The target is a TetR family transcriptional regulator from Paenibacillus, in this sequence: MDRRVLKTRKAIMEAFVGLLDEKDFEQMTINDIADRANVNRGTIYLHYTDKYDLLDRCIETYLQQLVDSCMIDHYPTPMTAKDALLRTFLYLEEHASIYTTLLTKKGIPAFRSKLMTIMIQGVEEQMDACGVQGGMSKEITIQFLASAAVGLLEWWIMNAMPYSAEDMVDQLIALLELHLSLPALVVQG

The binder is a nanobody, numbered sequentially from its first residue, and it starts as: QVQLVESVGGLVQPGDSLRLSCAASGPTSLIFNVAWFRQVPGKEREFVSHINYEGSTNYADSVEGRFTISRDSAKRTVYLQMNTLAPEDTAAYYCAASNLLPGFVTRPSDFGSWGQGTLVTVSS

Folding the sequences together gives this model.
């Protein structure tokens, strides 16, 4: 029943993302979006209050899809940290154009900011589930791990993904294991 | 599914305050929206308050100014501070959680996880 509404929203969203790649958000108009989506201006306003509402919905839509990529809700099989990372990197590899635009385009700093917020929450939940409690500040550890993950994703995407998703995950796991060993290496060296 | 556990409610006098808590646990614990709903027997559940993952809040007109929703991320707990309680606030209070990202959600159908509910009675 709502299939036509979903199709229209998808068309508007795709047009908006395409325009974000082509021009600065501040210079974009509802008419630009309507023309690209092949709908009239009134149709846009049935779904969104203004272009800022559309941007917020766009950001949240693609953040939701990214979060969904690392979660398996359909089957009760336990998911390892490696499995979750691989699903996320494969998803980003498959949808590179959209996420490259959202992460790199001027005028969309909110995407990175919200991604960081979500990453911080995810790292904290993982640490609590694993029971990690060390001599290190929990807050500093969360910030370190979240920043490293987001920074690595940004670097990978900004450089046109110079390594496969599997290679990235293998390297990230190896770096995390080295990090856990770093105090011993520093003492010896 | 996220498991939600509300604090015990209570019987209070008009004008009193009461604080409810909703603690979240479970294997998938990324929660983007938490809301409180209330229900009087024989009526539909009514939206009370909402907080999203960025800390933005929303309130029903009937409680705005009297109720405050807040979050303690370290404890994975959301609180509802209810001040200046009146007999019309008597209801079963439910917390609900959603992992959907829009910033504000107010309909029960927007939430996939629900607490068992806790009774708050304000004597007349």
């Amino acid at each position: 029943m709502d299939r036509r509404v979903l199709k229209t929203r998808k068309a508007i969203m795709e047009a908006f993302v395409g325009l974000l790649d082509e021009k600065d958000f501040e210079q974009m108009t509802i008419n630009d979006i309507a023309d690209r989506a092949n709908v009239n201006r009134g149709t846009i306003y049935l779904h969104y209050t203004d272009k800022y509402d559309l941007l917020d919905r766009c950001i949240e839509t693609y953040l939701q899809q990214l979060v969904d990529s690392c979660m398996i809700d359909h089957y009760p099989t336990p998911m390892t940290a490696k499995d979750a990372l691989l699903r996320t990197f494969l998803y980003l590899e498959e949808h590179a154009s959209i996420y490259t635009t959202l992460l790199t385009k001027k005028g969309i700093p909110a995407f990175r900011s919200k991604l960081m917020t979500i990453m911080i929450q995810g790292v904290e939940e993982q640490m609590d589930a694993c029971g990690v409690q060390g001599g290190m500040s929990k807050e500093i550890t969360i910030q370190f791990l979240a920043s490293a993950a987001v920074g690595l994703l940004e670097w990978w995407i900004m450089n046109a993904m110079p390594y496969s998703a599997e290679d990235m995950v293998d390297q990230l796991i190896a770096l995390l294991e080295l990090h856990l060993s770093l105090p011993a290496l520093v003492v010896q060296g | 599914q996220v498991q939600l556990v509300e604090s015990v409610g209570g019987l209070v006098q008009p004008g009193d305050s009461l604080r409810l808590s909703c603690a979240a646990s479970g294997p998938t614990s990324l929660i983007f929206n938490v809301a409180w709903f209330r229900q009087v027997p024989g009526k539909e559940r009514e939206f009370v308050s909402h907080i999203n993952y960025e800390g933005s809040t929303n309130y029903a007109d009937s409680v705005e100014g009297r109720f405050t929703i807040s979050r303690d991320s370290a404890k994975r707990t959301v609180y509802l501070q209810m001040n200046t309680l009146a007999p019309e606030d008597t209801a079963a209070y439910y917390c609900a959680a959603s992992n959907l990202l829009p910033g504000f959600v107010t309909r029960p159908s927007d939430f996939g996880s629900w607490g068992q509910g806790t009774l708050v009675t304000v004597s007349s």

Every structure and every verdict on binding below comes from computation; nothing here has been measured in a laboratory.

The first mutant carries the substitution I31W, in CDR1, the first of the nanobody's three binding loops. It comes out behind the parent, which here is the starting design, in the prediction. Neither version settles into a pose that can be trusted, so there are no contacts at Ile31 or Trp31 to explain the result. What can be said is chemical: tryptophan keeps the oily character of isoleucine but is much bulkier and aromatic, and that extra size may be hard for the loop to accommodate. The parent keeps Ile31.

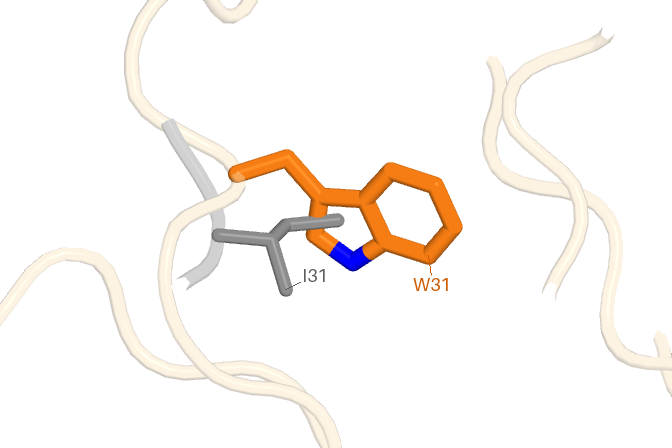
Close-up of I31W, with the old side chain in gray and the new one in orange; no target residue (these would be blue) is close enough to be drawn. Dashes in these pictures mark polar contacts in a single prediction; the text follows the consensus of the predictions, so the two can differ.

One position along in CDR1, the next mutant has the substitution F32Q. Its predicted binding is weaker than the parent's. The change replaces a large aromatic ring with a polar amide, which would suit an oily environment poorly. Whether Phe32 has such an environment cannot be read from these models, because the placement of both parent and mutant on the target is too uncertain. The loss of the ring is therefore only a plausible reason, and Phe32 stays.

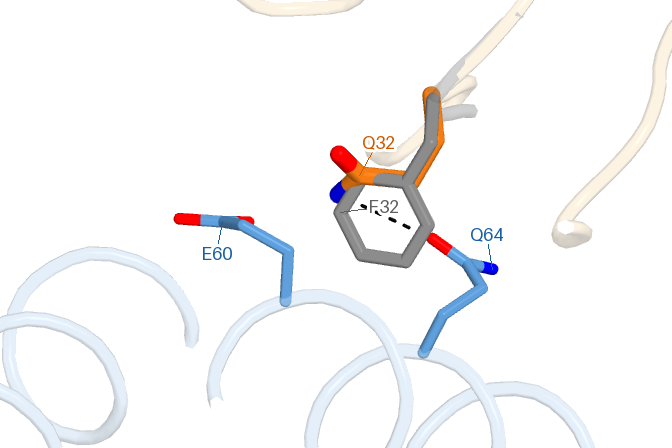
Close-up of F32Q, with the old binder laid onto the new pose and the target's Glu60 and Gln64 drawn.

The substitution Y53M moves to CDR2, the second binding loop. This one is predicted to be harmful. Methionine is still largely nonpolar, but it is a flexible chain with neither the flat ring nor the hydroxyl group of tyrosine. Losing one or both of those features may be the cost, although once more the models give no dependable contacts for either residue. The parent is unchanged.

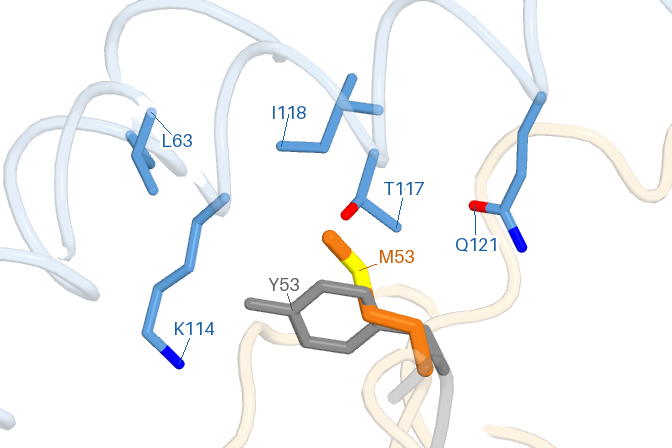
Close-up of Y53M, with the target's Leu63, Lys114, Thr117, Ile118 and Gln121 drawn.

Back in CDR1, the substitution F32Y is a gentler test of position 32, since it keeps the aromatic ring and adds a single hydroxyl group. The mutant nevertheless falls behind the parent in the prediction. Since the ring is still there, the added polar group is the likelier culprit, perhaps because it has no good partner. With no reliable pose on either side of the comparison, that remains a guess. Phe32 is retained.

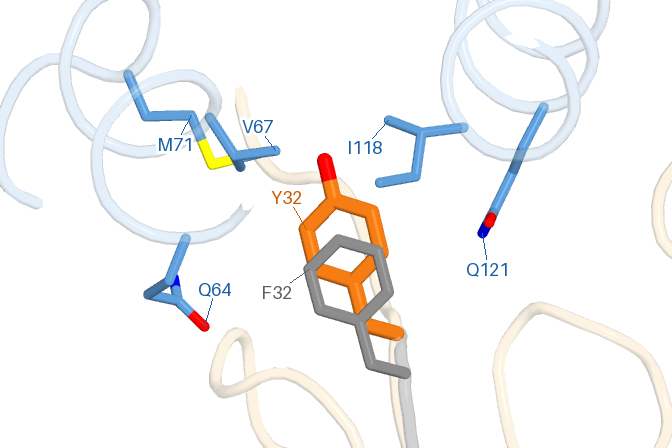
Close-up of F32Y, with the target's Gln64, Val67, Met71, Ile118 and Gln121 drawn.

The next substitution, P27N, sits near the start of CDR1. It is predicted to be advantageous, and the mutant becomes the new parent. Pro27 has no trustworthy contacts to compare with, but Asn27 is modelled against the target's Asp73, touching it and forming a hydrogen bond with it. A reasonable inference is that asparagine's polar amide can pair with an acidic residue, whereas proline's side chain has nothing to offer in a hydrogen bond. From here on, every mutant carries Asn27.

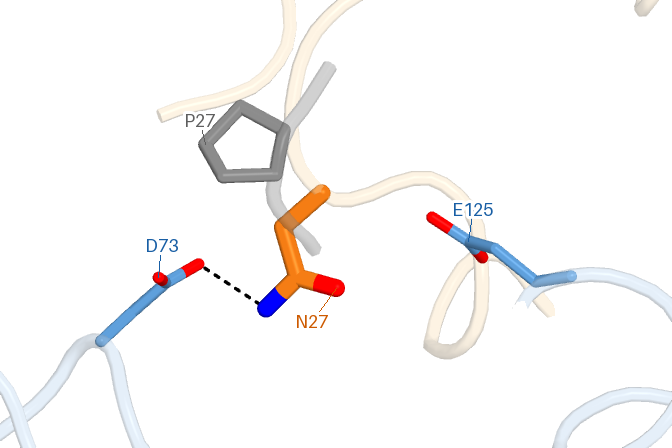
Close-up of P27N, with the target's Asp73 and Glu125 drawn.

The substitution G103W is in CDR3, the third binding loop. Its predicted binding is weaker. In the parent, Gly103 has no side chain to contribute, yet its backbone hydrogen-bonds to the target's Arg57 and Glu60. In the mutant those bonds are gone, and the large Trp103 side chain rests against the same two residues instead. Nearby, the binder's Phe104 also loses its contact with Glu60. The likely lesson is that broad aromatic contact with two charged residues does not repay the lost hydrogen bonds. The parent keeps Gly103.

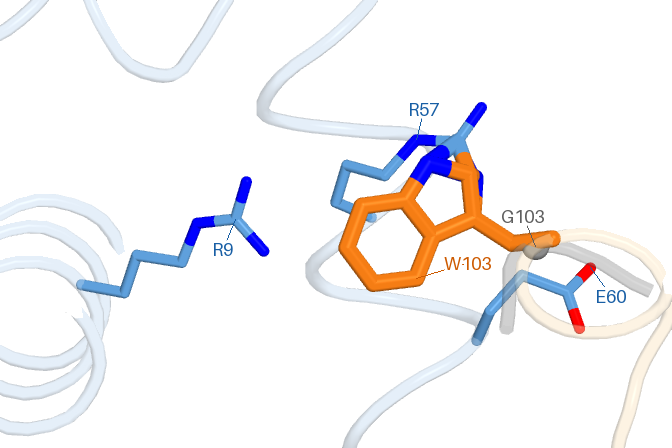
Close-up of G103W, with the target's Arg9, Arg57 and Glu60 drawn.

Also in CDR3, the substitution L101V trims a side chain while keeping it oily. The mutant comes out behind in the prediction. Leu101 in the parent lies against the target's Glu60, Leu63 and Gln64, and its backbone hydrogen-bonds to Gln64. Val101 keeps that bond and still touches Leu63 and Gln64, but no longer reaches Glu60. Phe104 loses Glu60 as well, while the binder's Asn99 picks up a contact with the target's Met71. Valine's shorter side chain probably fills the space less well, and the new contact does not make up for it. Leu101 remains.

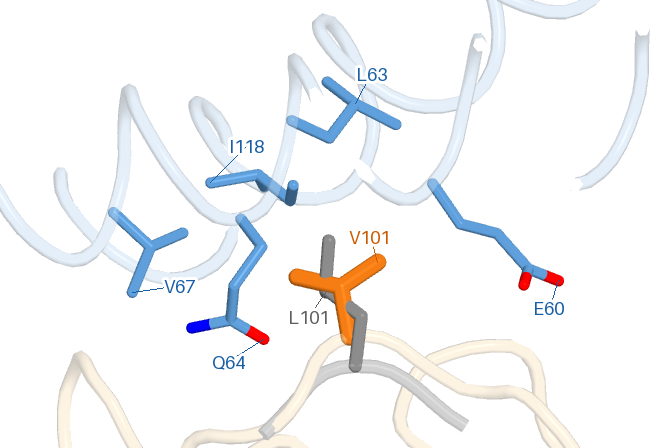
Close-up of L101V, with the target's Glu60, Leu63, Gln64, Val67 and Ile118 drawn.

The substitution L30N, in CDR1, exchanges an oily side chain for a polar one. It is predicted to be tolerated: the mutant is about level with the parent, so it is not carried forward. Leu30 sits against the target's Met71, and Asn30 does too. The backbone of the neighboring Thr28 also gains a hydrogen bond to the target's Gln121. Asparagine should be a poorer match than leucine for oily Met71, and the extra bond may offset that, leaving no net change.

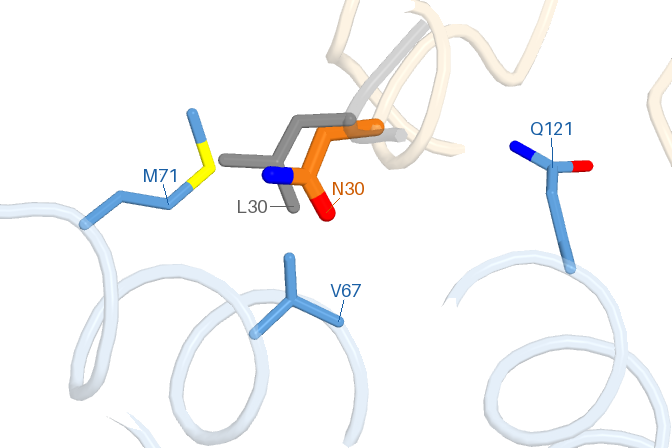
Close-up of L30N, with the target's Val67, Met71 and Gln121 drawn.

At the next residue in the same loop, the substitution is I31T. It is predicted to be severely damaging. In the parent, the backbone of Ile31 hydrogen-bonds to the target's Gln121; in the mutant, the model no longer places this residue with any confidence. Because that bond comes from the backbone, a change of side chain does not remove it directly. The contacts therefore do not fully explain the drop, though threonine's polar hydroxyl in place of a purely oily side chain may unsettle the loop. Ile31 stays in the parent.

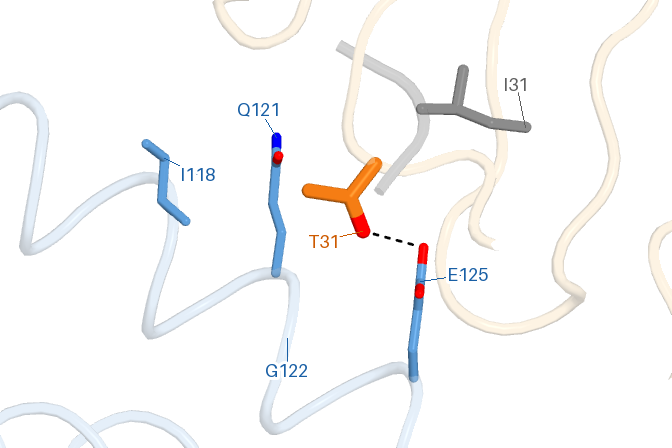
Close-up of I31T, with the target's Ile118, Gln121, Gly122 and Glu125 drawn.

The substitution L101D returns to CDR3 and puts a negative charge where the parent has an oily side chain. Predicted binding is far weaker. The parent's Leu101 touches Glu60, Leu63 and Gln64 and holds Gln64 through its backbone, but the mutant has no dependable placement on the target. The chemistry offers a clear suspect: aspartate is a poor companion for oily Leu63, and its charge would be repelled by that of Glu60. The parent keeps its leucine.

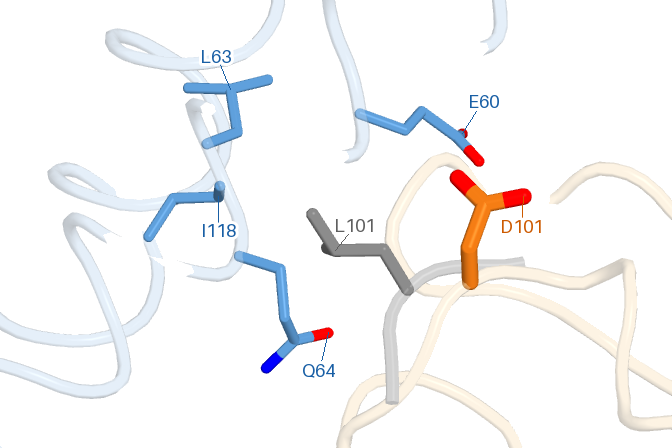
Close-up of L101D, with the mutant laid onto the earlier design's pose and the target's Glu60, Leu63, Gln64 and Ile118 drawn.

The substitution F32Q is now tried on the parent that carries Asn27. This mutant falls far behind in the prediction. Here the parent does show what Phe32 is doing: its ring lies against the target's Val67 and Ile118, two oily residues. With Gln32, the model loses its confident pose. A polar amide is a poor substitute for an aromatic ring on such a surface, which probably accounts for much of the loss. Phe32 is kept.

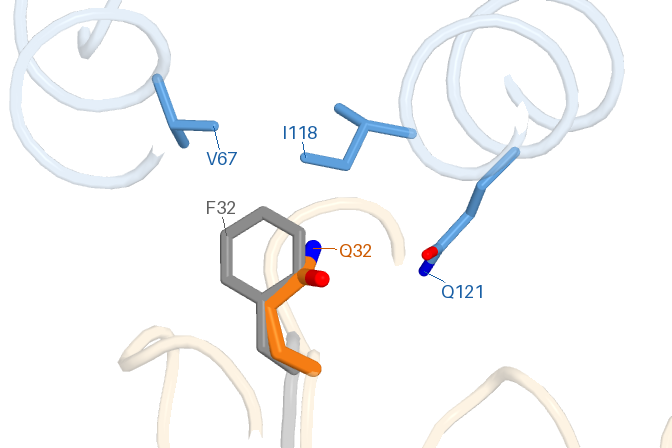
Close-up of F32Q, with the target's Val67, Ile118 and Gln121 drawn.

In CDR2, the substitution E54W replaces a negatively charged side chain with a large, uncharged aromatic one. It is predicted to be highly damaging. Glu54 forms a salt bridge with the target's Lys114 in the parent, and the mutant has no pose firm enough to show what Trp54 does instead. Tryptophan cannot supply the negative charge that balances the lysine, so the loss of that pairing is the natural explanation. The parent retains Glu54.

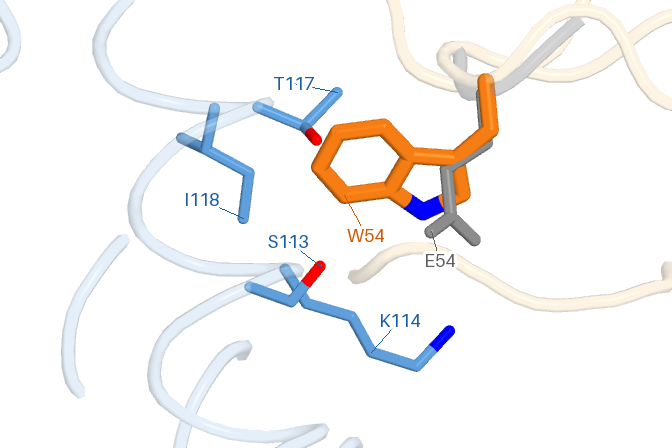
Close-up of E54W, with the mutant laid onto the earlier design's pose and the target's Ser113, Lys114, Thr117 and Ile118 drawn.

The substitution I31V makes a small change in CDR1, removing one carbon from an oily side chain. The mutant comes out ahead in the prediction and becomes the parent. The backbone bond from residue 31 to the target's Gln121 is present before and after, and the backbone of Thr28 now bonds to Gln121 as well. That added bond may help, but it also appeared with L30N, which brought no gain, so it is not a full explanation. Valine and threonine are similar in size, which suggests that position 31 favors an oily side chain over a polar one. Val31 joins Asn27 in the parent.

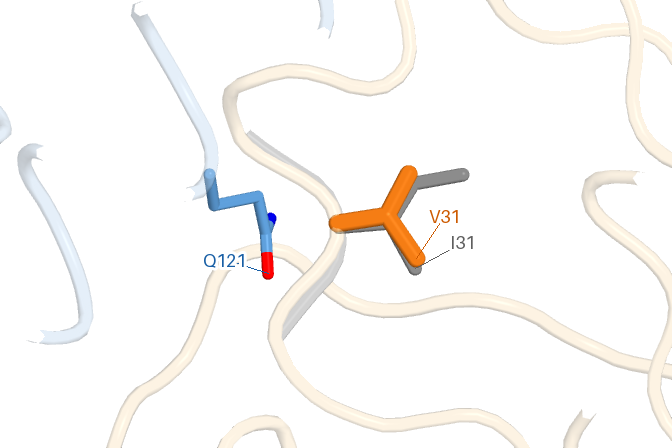
Close-up of I31V, with the target's Gln121 drawn.

In CDR3, the substitution P102S swaps a rigid, nonpolar residue for a small polar one. It is predicted to be helpful, and this mutant is the new parent. The contacts do not say why: Pro102 only grazes the target's Glu60, and Ser102 does no more. Any benefit may come from the loop itself, since serine lacks proline's rigid ring, but the models do not establish this. Ser102 is carried forward with Asn27 and Val31.

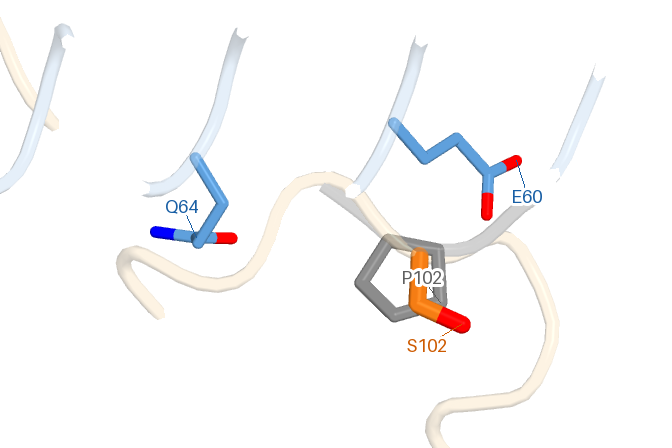
Close-up of P102S, with the target's Glu60 and Gln64 drawn.

Next door, the substitution G103N gives the loop a modest polar side chain where there was none. It is predicted to be harmless, with mutant and parent nearly level. In this parent Gly103 makes only slight contact with Glu60, and Asn103 does the same, so little changes at the interface. The parent keeps Gly103.

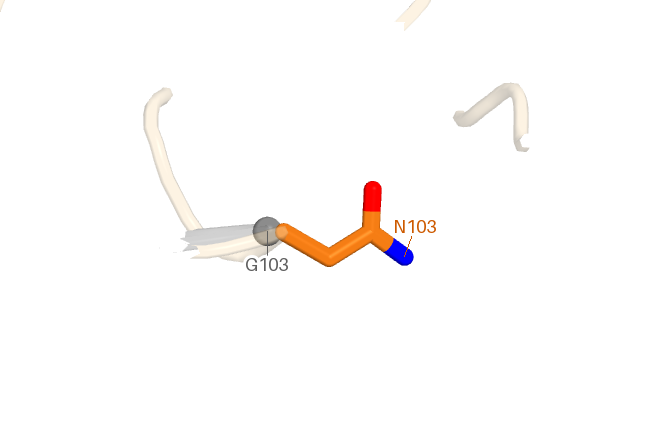
Close-up of G103N; no target residue is close enough to be drawn.

The substitution F111Y, farther along CDR3, adds a hydroxyl group to an aromatic ring. Predicted binding is essentially unchanged. Neither Phe111 nor Tyr111 has a lasting contact with the target, which fits the flat result. Phe111 stays.

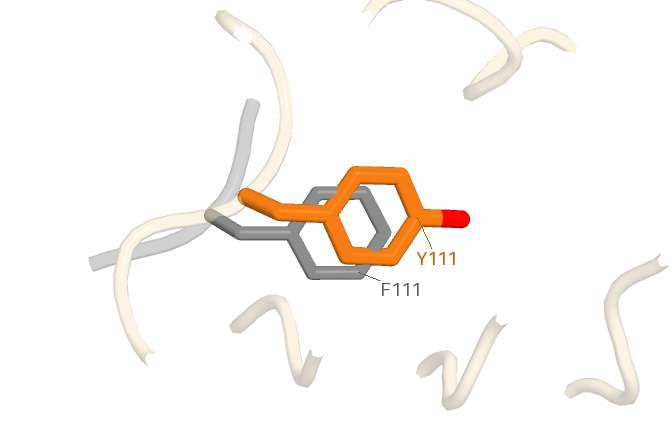
Close-up of F111Y; no target residue is close enough to be drawn.

The best design overall is therefore the one carrying P27N, I31V and P102S, and it is predicted to bind far better than the starting design: QVQLVESVGGLVQPGDSLRLSCAASGNTSLVFNVAWFRQVPGKEREFVSHINYEGSTNYADSVEGRFTISRDSAKRTVYLQMNTLAPEDTAAYYCAASNLLSGFVTRPSDFGSWGQGTLVTVSS

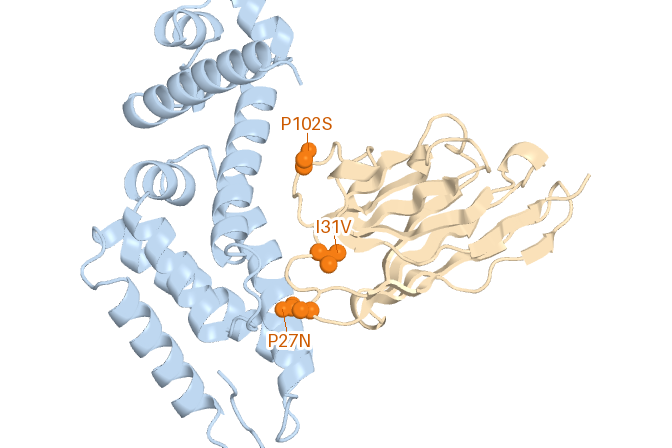
The whole final complex, with the target in pale blue, the binder in pale orange, and the side chains that differ from the start as orange spheres.

In this final model, which is itself only moderately confident, the predictions favor a binder that meets a mostly helical surface with an oily center and charged surroundings. At the center, Phe32 lies against Val67, Ile118 and Gln121, and Leu101 against Leu63, Gln64 and Ile118. Position 32 calls for phenylalanine, since both glutamine and tyrosine are predicted to be worse. Position 101 wants a full-sized oily side chain: valine falls short, and aspartate is far worse. Tyr53 touches Thr117 and Ile118, and methionine is a predicted step down there, though that test came before any reliable pose existed.

Around this center, charge and polarity matter. Glu54 should stay acidic to pair with Lys114. Arg76, in the framework, forms salt bridges with Glu125 and Asp128, so a positive charge looks sensible there, although no substitution tested it. Asn27 is favored over proline near the target's acidic residues, but its modelled partner shifts from Asp73 to Glu125, so its exact role is uncertain.

Backbone bonds to Gln121 from CDR1 and to Gln64 from CDR3 also help define the interface. At position 31, a compact oily residue is favored: valine is predicted to beat isoleucine, while threonine and bulky tryptophan do worse. Position 30, beside Met71, accepts leucine or asparagine. Serine is preferred at 102 for reasons the contacts do not show, and position 103 tolerates asparagine but not tryptophan. The main things to avoid are polar or charged side chains in the oily center, loss of the charge facing Lys114, and oversized residues at positions 31 and 103.